# Mutating a nanobody against a universal stress protein

A lone tyrosine sits among basic residues on a helix of our target, a universal stress protein family member from Cytophagaceae. The site also takes in a leucine-rich helix, a short strand and an acidic loop.

Target sequence: MKTAFYATDCSVDSALALRRWQTANPNESLRLTILHSYDLDDSLALTRETYRAAKQQAKARLDQWLEMLTQSWAGELNPETLLASPELAITMHLLLRSYDFLLLDEQVISETILHQTKVKVCRLTDHELCLLTI

Starting nanobody: QVQLQESGGGLVQPGGSLRLSCAASGFIPNIYLESWVRQAPGEGREWVSFIRVVDGDTYYADSVKGRFTIARDNVKNTLYLLMDSLKSDDTAVYYCAKKKRRTPPLDFQYWGQGTQVTVSS

In silico complex, binder last:
Amino acid sequence: MKTAFYATDCSVDSALALRRWQTANPNESLRLTILHSYDLDDSLALTRETYRAAKQQAKARLDQWLEMLTQSWAGELNPETLLASPELAITMHLLLRSYDFLLLDEQVISETILHQTKVKVCRLTDHELCLLTI
Amino acid sequence: QVQLQESGGGLVQPGGSLRLSCAASGFIPNIYLESWVRQAPGEGREWVSFIRVVDGDTYYADSVKGRFTIARDNVKNTLYLLMDSLKSDDTAVYYCAKKKRRTPPLDFQYWGQGTQVTVSS
């Protein structure tokens, strides 16, 4: 089973992008790590209390967002949250774990990191979709 | 200007253990992530572990998971790397690094000078 990583802001557009990709790859079975990257309101200081509240809200948003995905997902979904920019979250995962595929929306990731990790990038906004089988 | 200083490196046999420490010369406000990074001779830098300061949650490279432990002493503001079951592949200079929130990815603002770890049979 191949592995993939996707960072989401838990928006409707993010869910639609992933659904379009899944429709183009209907027979693919993979283990997808879905990470909700979140941040605090700029007015808040990072304390144990504000972090705990933000993390709880992020988990709830991710749970609700996951309900928007189709029930026809083949393989595994591993939801995670991280207080980080999407770019930092993606970079940490690529450096610390191994993935066959990185599914990207509009994020810009260092070419050095992508080359070093040898992950195959599939941009969900590209109408030339990445096919997992070849 | 605040400086980081690593200590605890040395020569150890395969299967051995070491504890690295990273001390800061003063207070640094608003640190979000702390990390250990290593560089073997002739190789690029390898990120080993991260710890999030606010809650102590930890992240490890697959190459060290189960063998290394990152930890903080919040009172002394000291970062540790506990290394067990050391292998020759762990031979490297080990650096500590600290990052503020909302800075570019992998843009760590504070770096130590490094401590040599050598694992040799």

Every structure and outcome here is a computed prediction, and none is a measurement. Residues are numbered sequentially along each chain, without an antibody scheme. Each variant is built on and compared with the reference, the best design so far, and its mutations carry forward only if it ranks higher.

1. What does Pro29Ser do in CDR1? The variant ranks better and becomes the reference. Neither residue holds a steady contact with the target, although binder Leu33 now rests against target Met92. Removing proline's backbone constraint may let the loop settle differently.

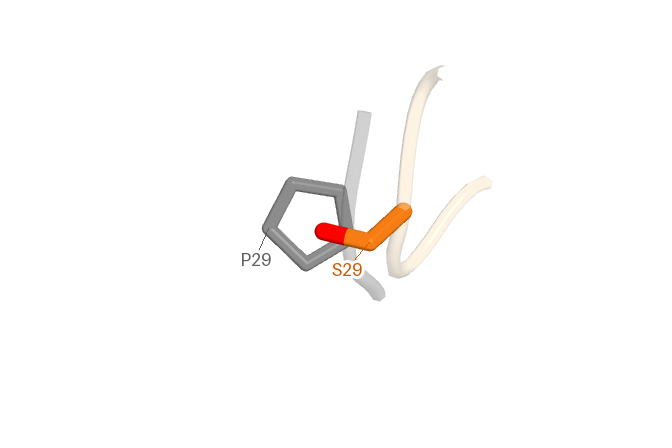
Pro29Ser, with the old side chain gray and the new one orange; target residues, otherwise blue, are too distant to appear. Only one of the repeated predictions is pictured each time, with dashes for its possible hydrogen bonds; the text follows the consensus of the predictions, so the two can differ.

2. Can leucine replace a CDR3 lysine, as in Lys99Leu? Here predicted affinity decreases sharply. The lysine lies against target Leu88, whereas the leucine finds no lasting partner, and contacts with target Arg48, Thr91 and Ile113 also disappear. It is unclear which loss, if any, explains so large a drop.

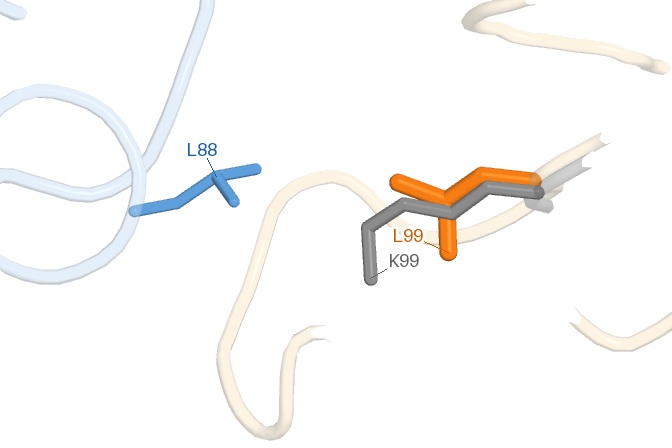
Lys99Leu beside target Leu88.

3. How does Asp55Pro fare in CDR2? It ranks about the same. Proline still touches target Tyr51 but cannot make the aspartate's hydrogen bond to it. Binder Arg52 moves its own hydrogen bond from that tyrosine to the backbone of target Leu83, so gains and losses may cancel.

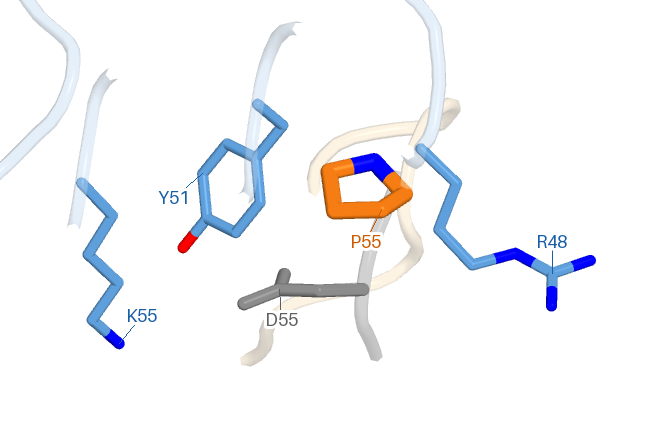
Asp55Pro with target Arg48, Tyr51 and Lys55.

4. What follows from Pro105Leu in CDR3? The variant ranks far lower. The proline nestles against target Glu87, Leu88 and Thr91, but with leucine the nanobody cannot be placed reliably. The compact ring probably both shapes the loop and fits the helix surface.

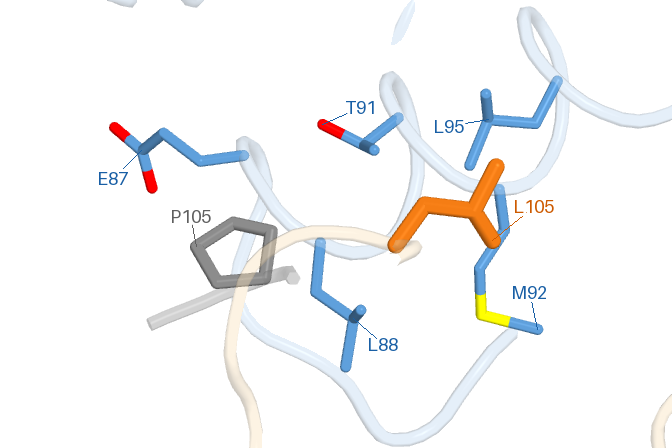
Pro105Leu, overlaid on the earlier design's pose, with target Glu87, Leu88, Thr91, Met92 and Leu95.

5. And Arg52Ile, which removes a charge from CDR2? Predicted affinity increases, giving a new reference. The arginine hydrogen-bonds to target Tyr51 but sits near the similarly charged Lys55; isoleucine only grazes target Tyr51 and Leu82. Binder Asp57 now bonds to Tyr51 and pairs with Lys55, while binder Asp55 trades its Tyr51 hydrogen bond for a salt bridge to target Arg52. Removing the positive charge plausibly helps these acids engage the basic helix.

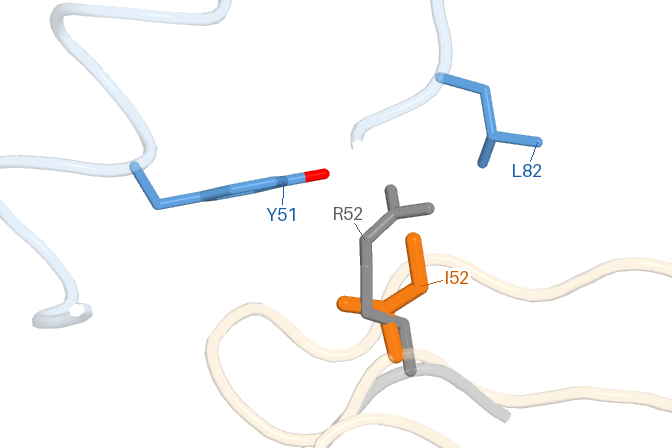
Arg52Ile with target Tyr51 and Leu82.

6. Does the added hydroxyl of Phe50Tyr matter in CDR2? It does, and the variant ranks worse. Both rings lie against target Met92 and Leu96, and the only contact lost is between binder Arg101 and target Leu46. A polar group may be costly to bury on this greasy patch.

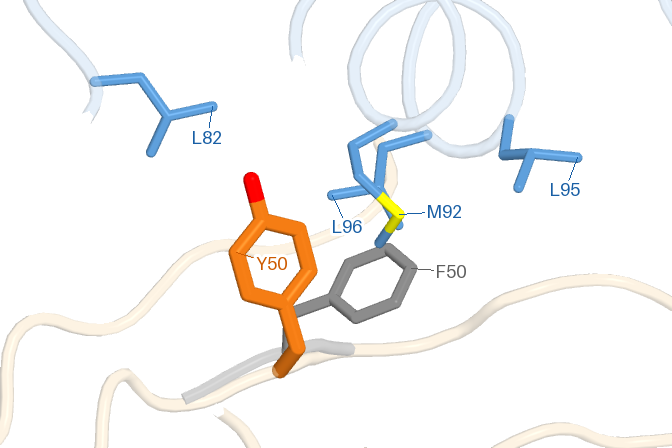
Phe50Tyr with target Leu82, Met92, Leu95 and Leu96.

7. What if CDR2 and CDR3 change together, in Val54Ile + Arg101Asp? The ranking hardly moves. Isoleucine keeps target Thr47 and Tyr51 and exchanges Leu46 for Arg48. The aspartate loses the arginine's salt bridge to target Asp39, and binder Arg102 lets go of target Leu40 and Asp42. New packing by binder Arg102 and Leu106 may compensate.

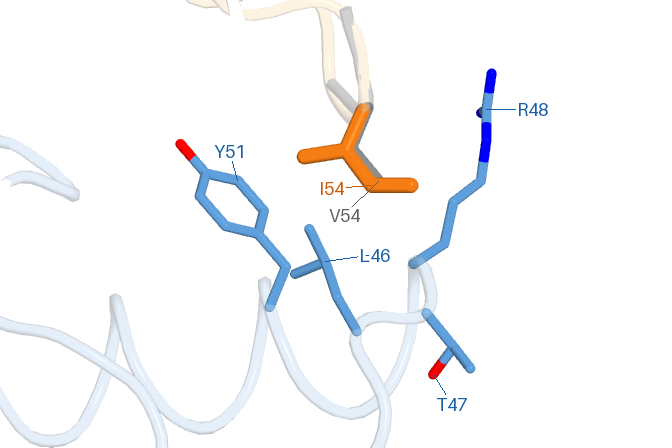
Val54Ile with target Leu46, Thr47, Arg48 and Tyr51.

8. How does Lys99Leu behave now that the reference carries Ile52? Predicted affinity is essentially unchanged. This time leucine keeps the contact with target Leu88, and binder Leu106 gains one with target Leu95. The cost of a mutation evidently can depend on the rest of the binder.

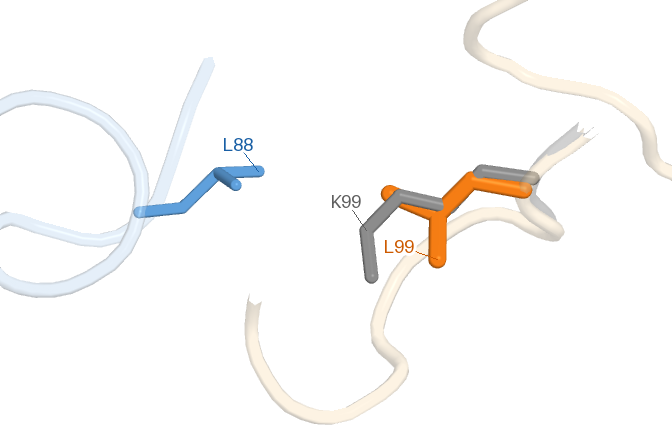
Lys99Leu next to target Leu88.

9. What does Val54Ile do alone? It ranks level with the reference. The larger side chain again shifts from target Leu46 to Arg48, and its backbone hydrogen-bonds to that arginine. Binder Asp55 switches its salt bridge from target Arg52 to Lys55, so the variant seems mostly to exchange comparable contacts.

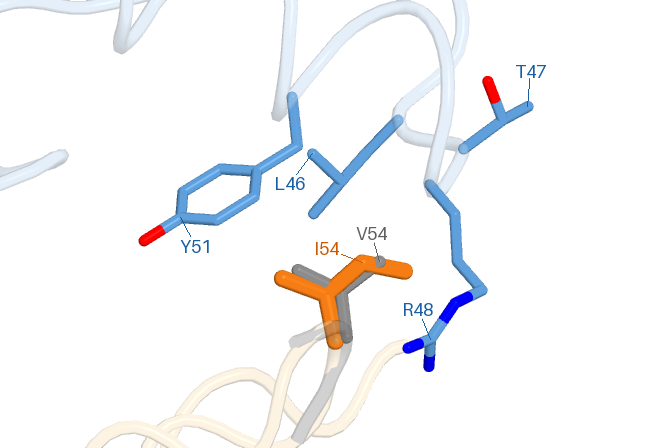
Val54Ile among target Leu46, Thr47, Arg48 and Tyr51.

10. Where does Ser29Pro + Thr103Ser land, restoring the CDR1 proline while trimming a CDR3 side chain? It ranks lower. Neither position steadily touches the target before or after, though binder Arg101 slips off target Leu46. The first variant makes proline the likelier cause, but a contribution from Thr103Ser cannot be excluded.

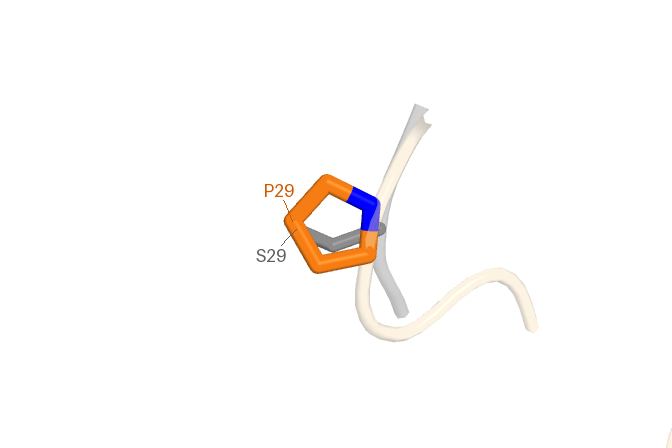
Ser29Pro, with no target residue near enough to show.

11. What happens with Phe50Arg in CDR2? The variant ranks far worse. Phenylalanine covers target Met92 and Leu96, whereas arginine leaves the binding arrangement uncertain. Together with the tyrosine result, this suggests that the patch prefers a wholly nonpolar partner and tolerates a charge even less than a hydroxyl.

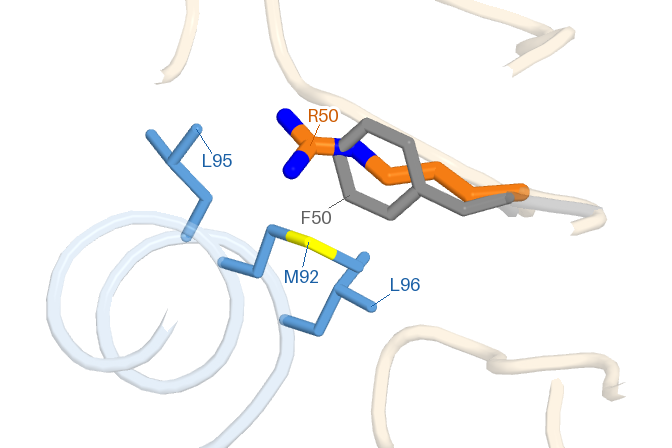
Phe50Arg, superimposed on the earlier design's pose, with target Met92, Leu95 and Leu96.

12. How does CDR1 respond to Tyr32Val? Predicted affinity decreases steeply. Tyrosine lies against target Leu83 and hydrogen-bonds to its backbone; valine does neither and touches target Leu46 instead. Contacts with target Met92 and Thr91 vanish too. The tyrosine's reach and hydroxyl probably anchor this loop to the strand.

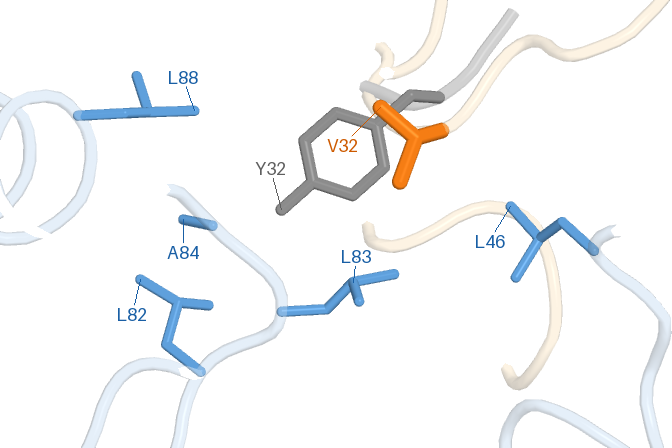
Tyr32Val with target Leu46, Leu82, Leu83, Ala84 and Leu88.

13. What about Asn30Gly, in the same loop? The ranking stays about where it is. Neither residue has a stable partner on the target and no other contact changes, so the asparagine side chain appears to contribute little.

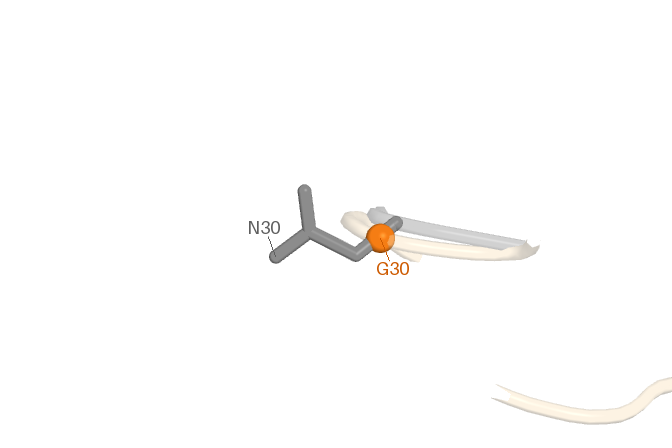
Asn30Gly, with no target residue within drawing distance.

14. What comes of removing two CDR3 charges through Lys99Leu + Arg101Gly? Predicted affinity holds roughly steady. Position 99 leaves target Leu88, position 101 leaves target Asp39 and Leu46, and binder Arg102 loses its bonds to target Leu40 and Asp42. As in the seventh variant, Arg102 settles against target Leu83 and binder Leu106 against target Leu88, perhaps making up the difference.

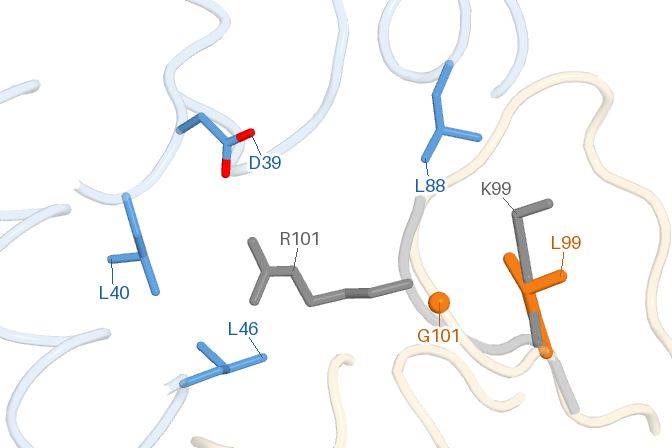
Lys99Leu + Arg101Gly with target Asp39, Leu40, Leu46 and Leu88.

15. How does Asp55Glu + Lys99Met, spanning CDR2 and CDR3, compare? It ranks higher and takes over as the reference. Glutamate keeps the aspartate's salt bridges to target Arg48 and Arg52, while methionine only brushes target Leu88. Binder Tyr32, Tyr59 and Leu106 gain contacts with target Leu88, Met92 and Leu95 respectively, though binder Pro105 leaves target Thr91. Closer packing along this helix may explain the gain, but neither mutation can be credited alone.

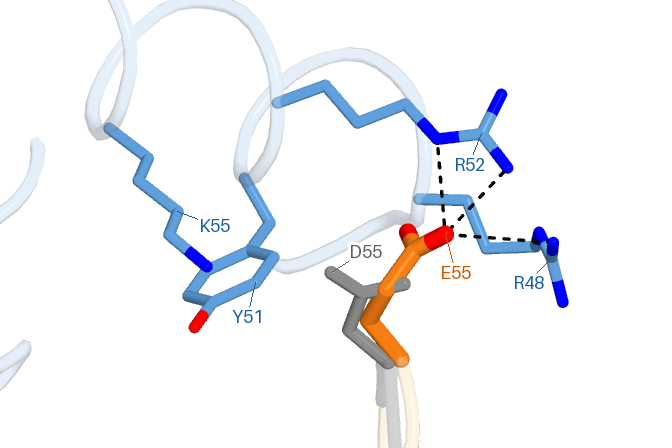
Asp55Glu with target Arg48, Tyr51, Arg52 and Lys55.

16. What does an aromatic ring bring to CDR2 in Ile52Phe? The variant ranks worse. Isoleucine merely skims the target, while phenylalanine presses on its Leu82 and Met92. However, binder Val54 loses target Tyr51, and binder Glu55 loses its salt bridge to target Arg48 and its packing on target Arg52. The ring may gain its own contacts by displacing its neighbors.

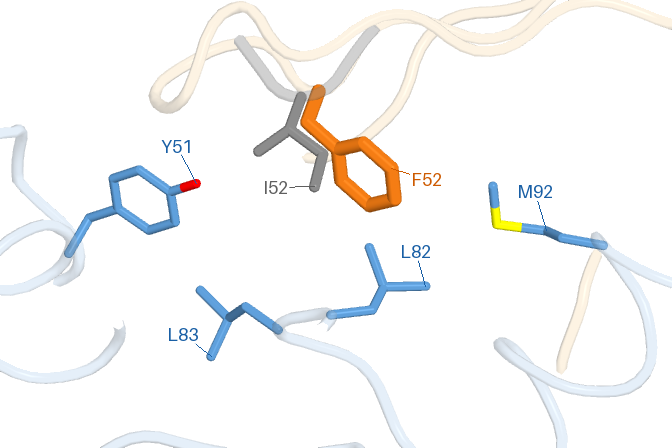
Ile52Phe with target Tyr51, Leu82, Leu83 and Met92.

The best design overall is the fifteenth variant, which carries Pro29Ser + Arg52Ile + Asp55Glu + Lys99Met. It ranks far better than the start, and its interface is predicted with confidence.

Final nanobody: QVQLQESGGGLVQPGGSLRLSCAASGFISNIYLESWVRQAPGEGREWVSFIIVVEGDTYYADSVKGRFTIARDNVKNTLYLLMDSLKSDDTAVYYCAKMKRRTPPLDFQYWGQGTQVTVSS

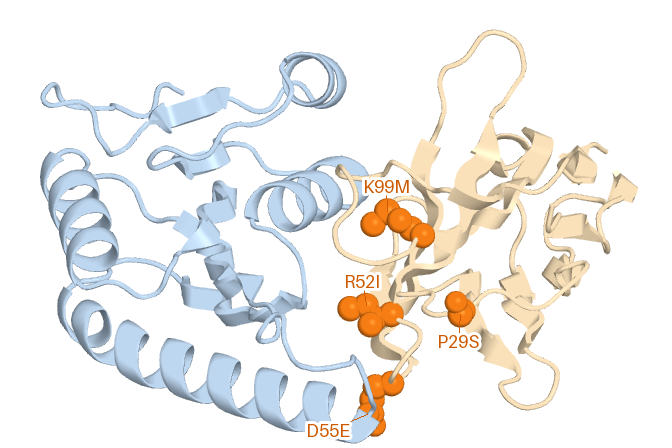
The whole final complex, with the target pale blue, the binder pale orange and the side chains that differ from the start as orange spheres.

So what does this target want from a binder? Along its leucine-rich helix, the predictions favor hydrophobic cover from binder Trp47, Phe50, Tyr59, Pro105 and Leu106, with Tyr32 reaching the backbone of the nearby strand. Facing target Tyr51 and its basic neighbors, they favor acids at binder positions 55 and 57, valine or isoleucine at 54, and a modest, uncharged side chain at 52, although proline is tolerated at 55 in an early design. Binder Arg101 and Arg102 meet the acidic loop, but Arg101 appears replaceable in the combinations tried. Away from the contact surface, serine is preferred to proline at 29.

In the binder, the predictions argue against polarity or charge at 50, arginine or a bulky ring at 52, and exchanging Tyr32 for valine or Pro105 for leucine. Leucine at 99 is costly in one setting and neutral in others, so that position is best judged together with the rest of the design.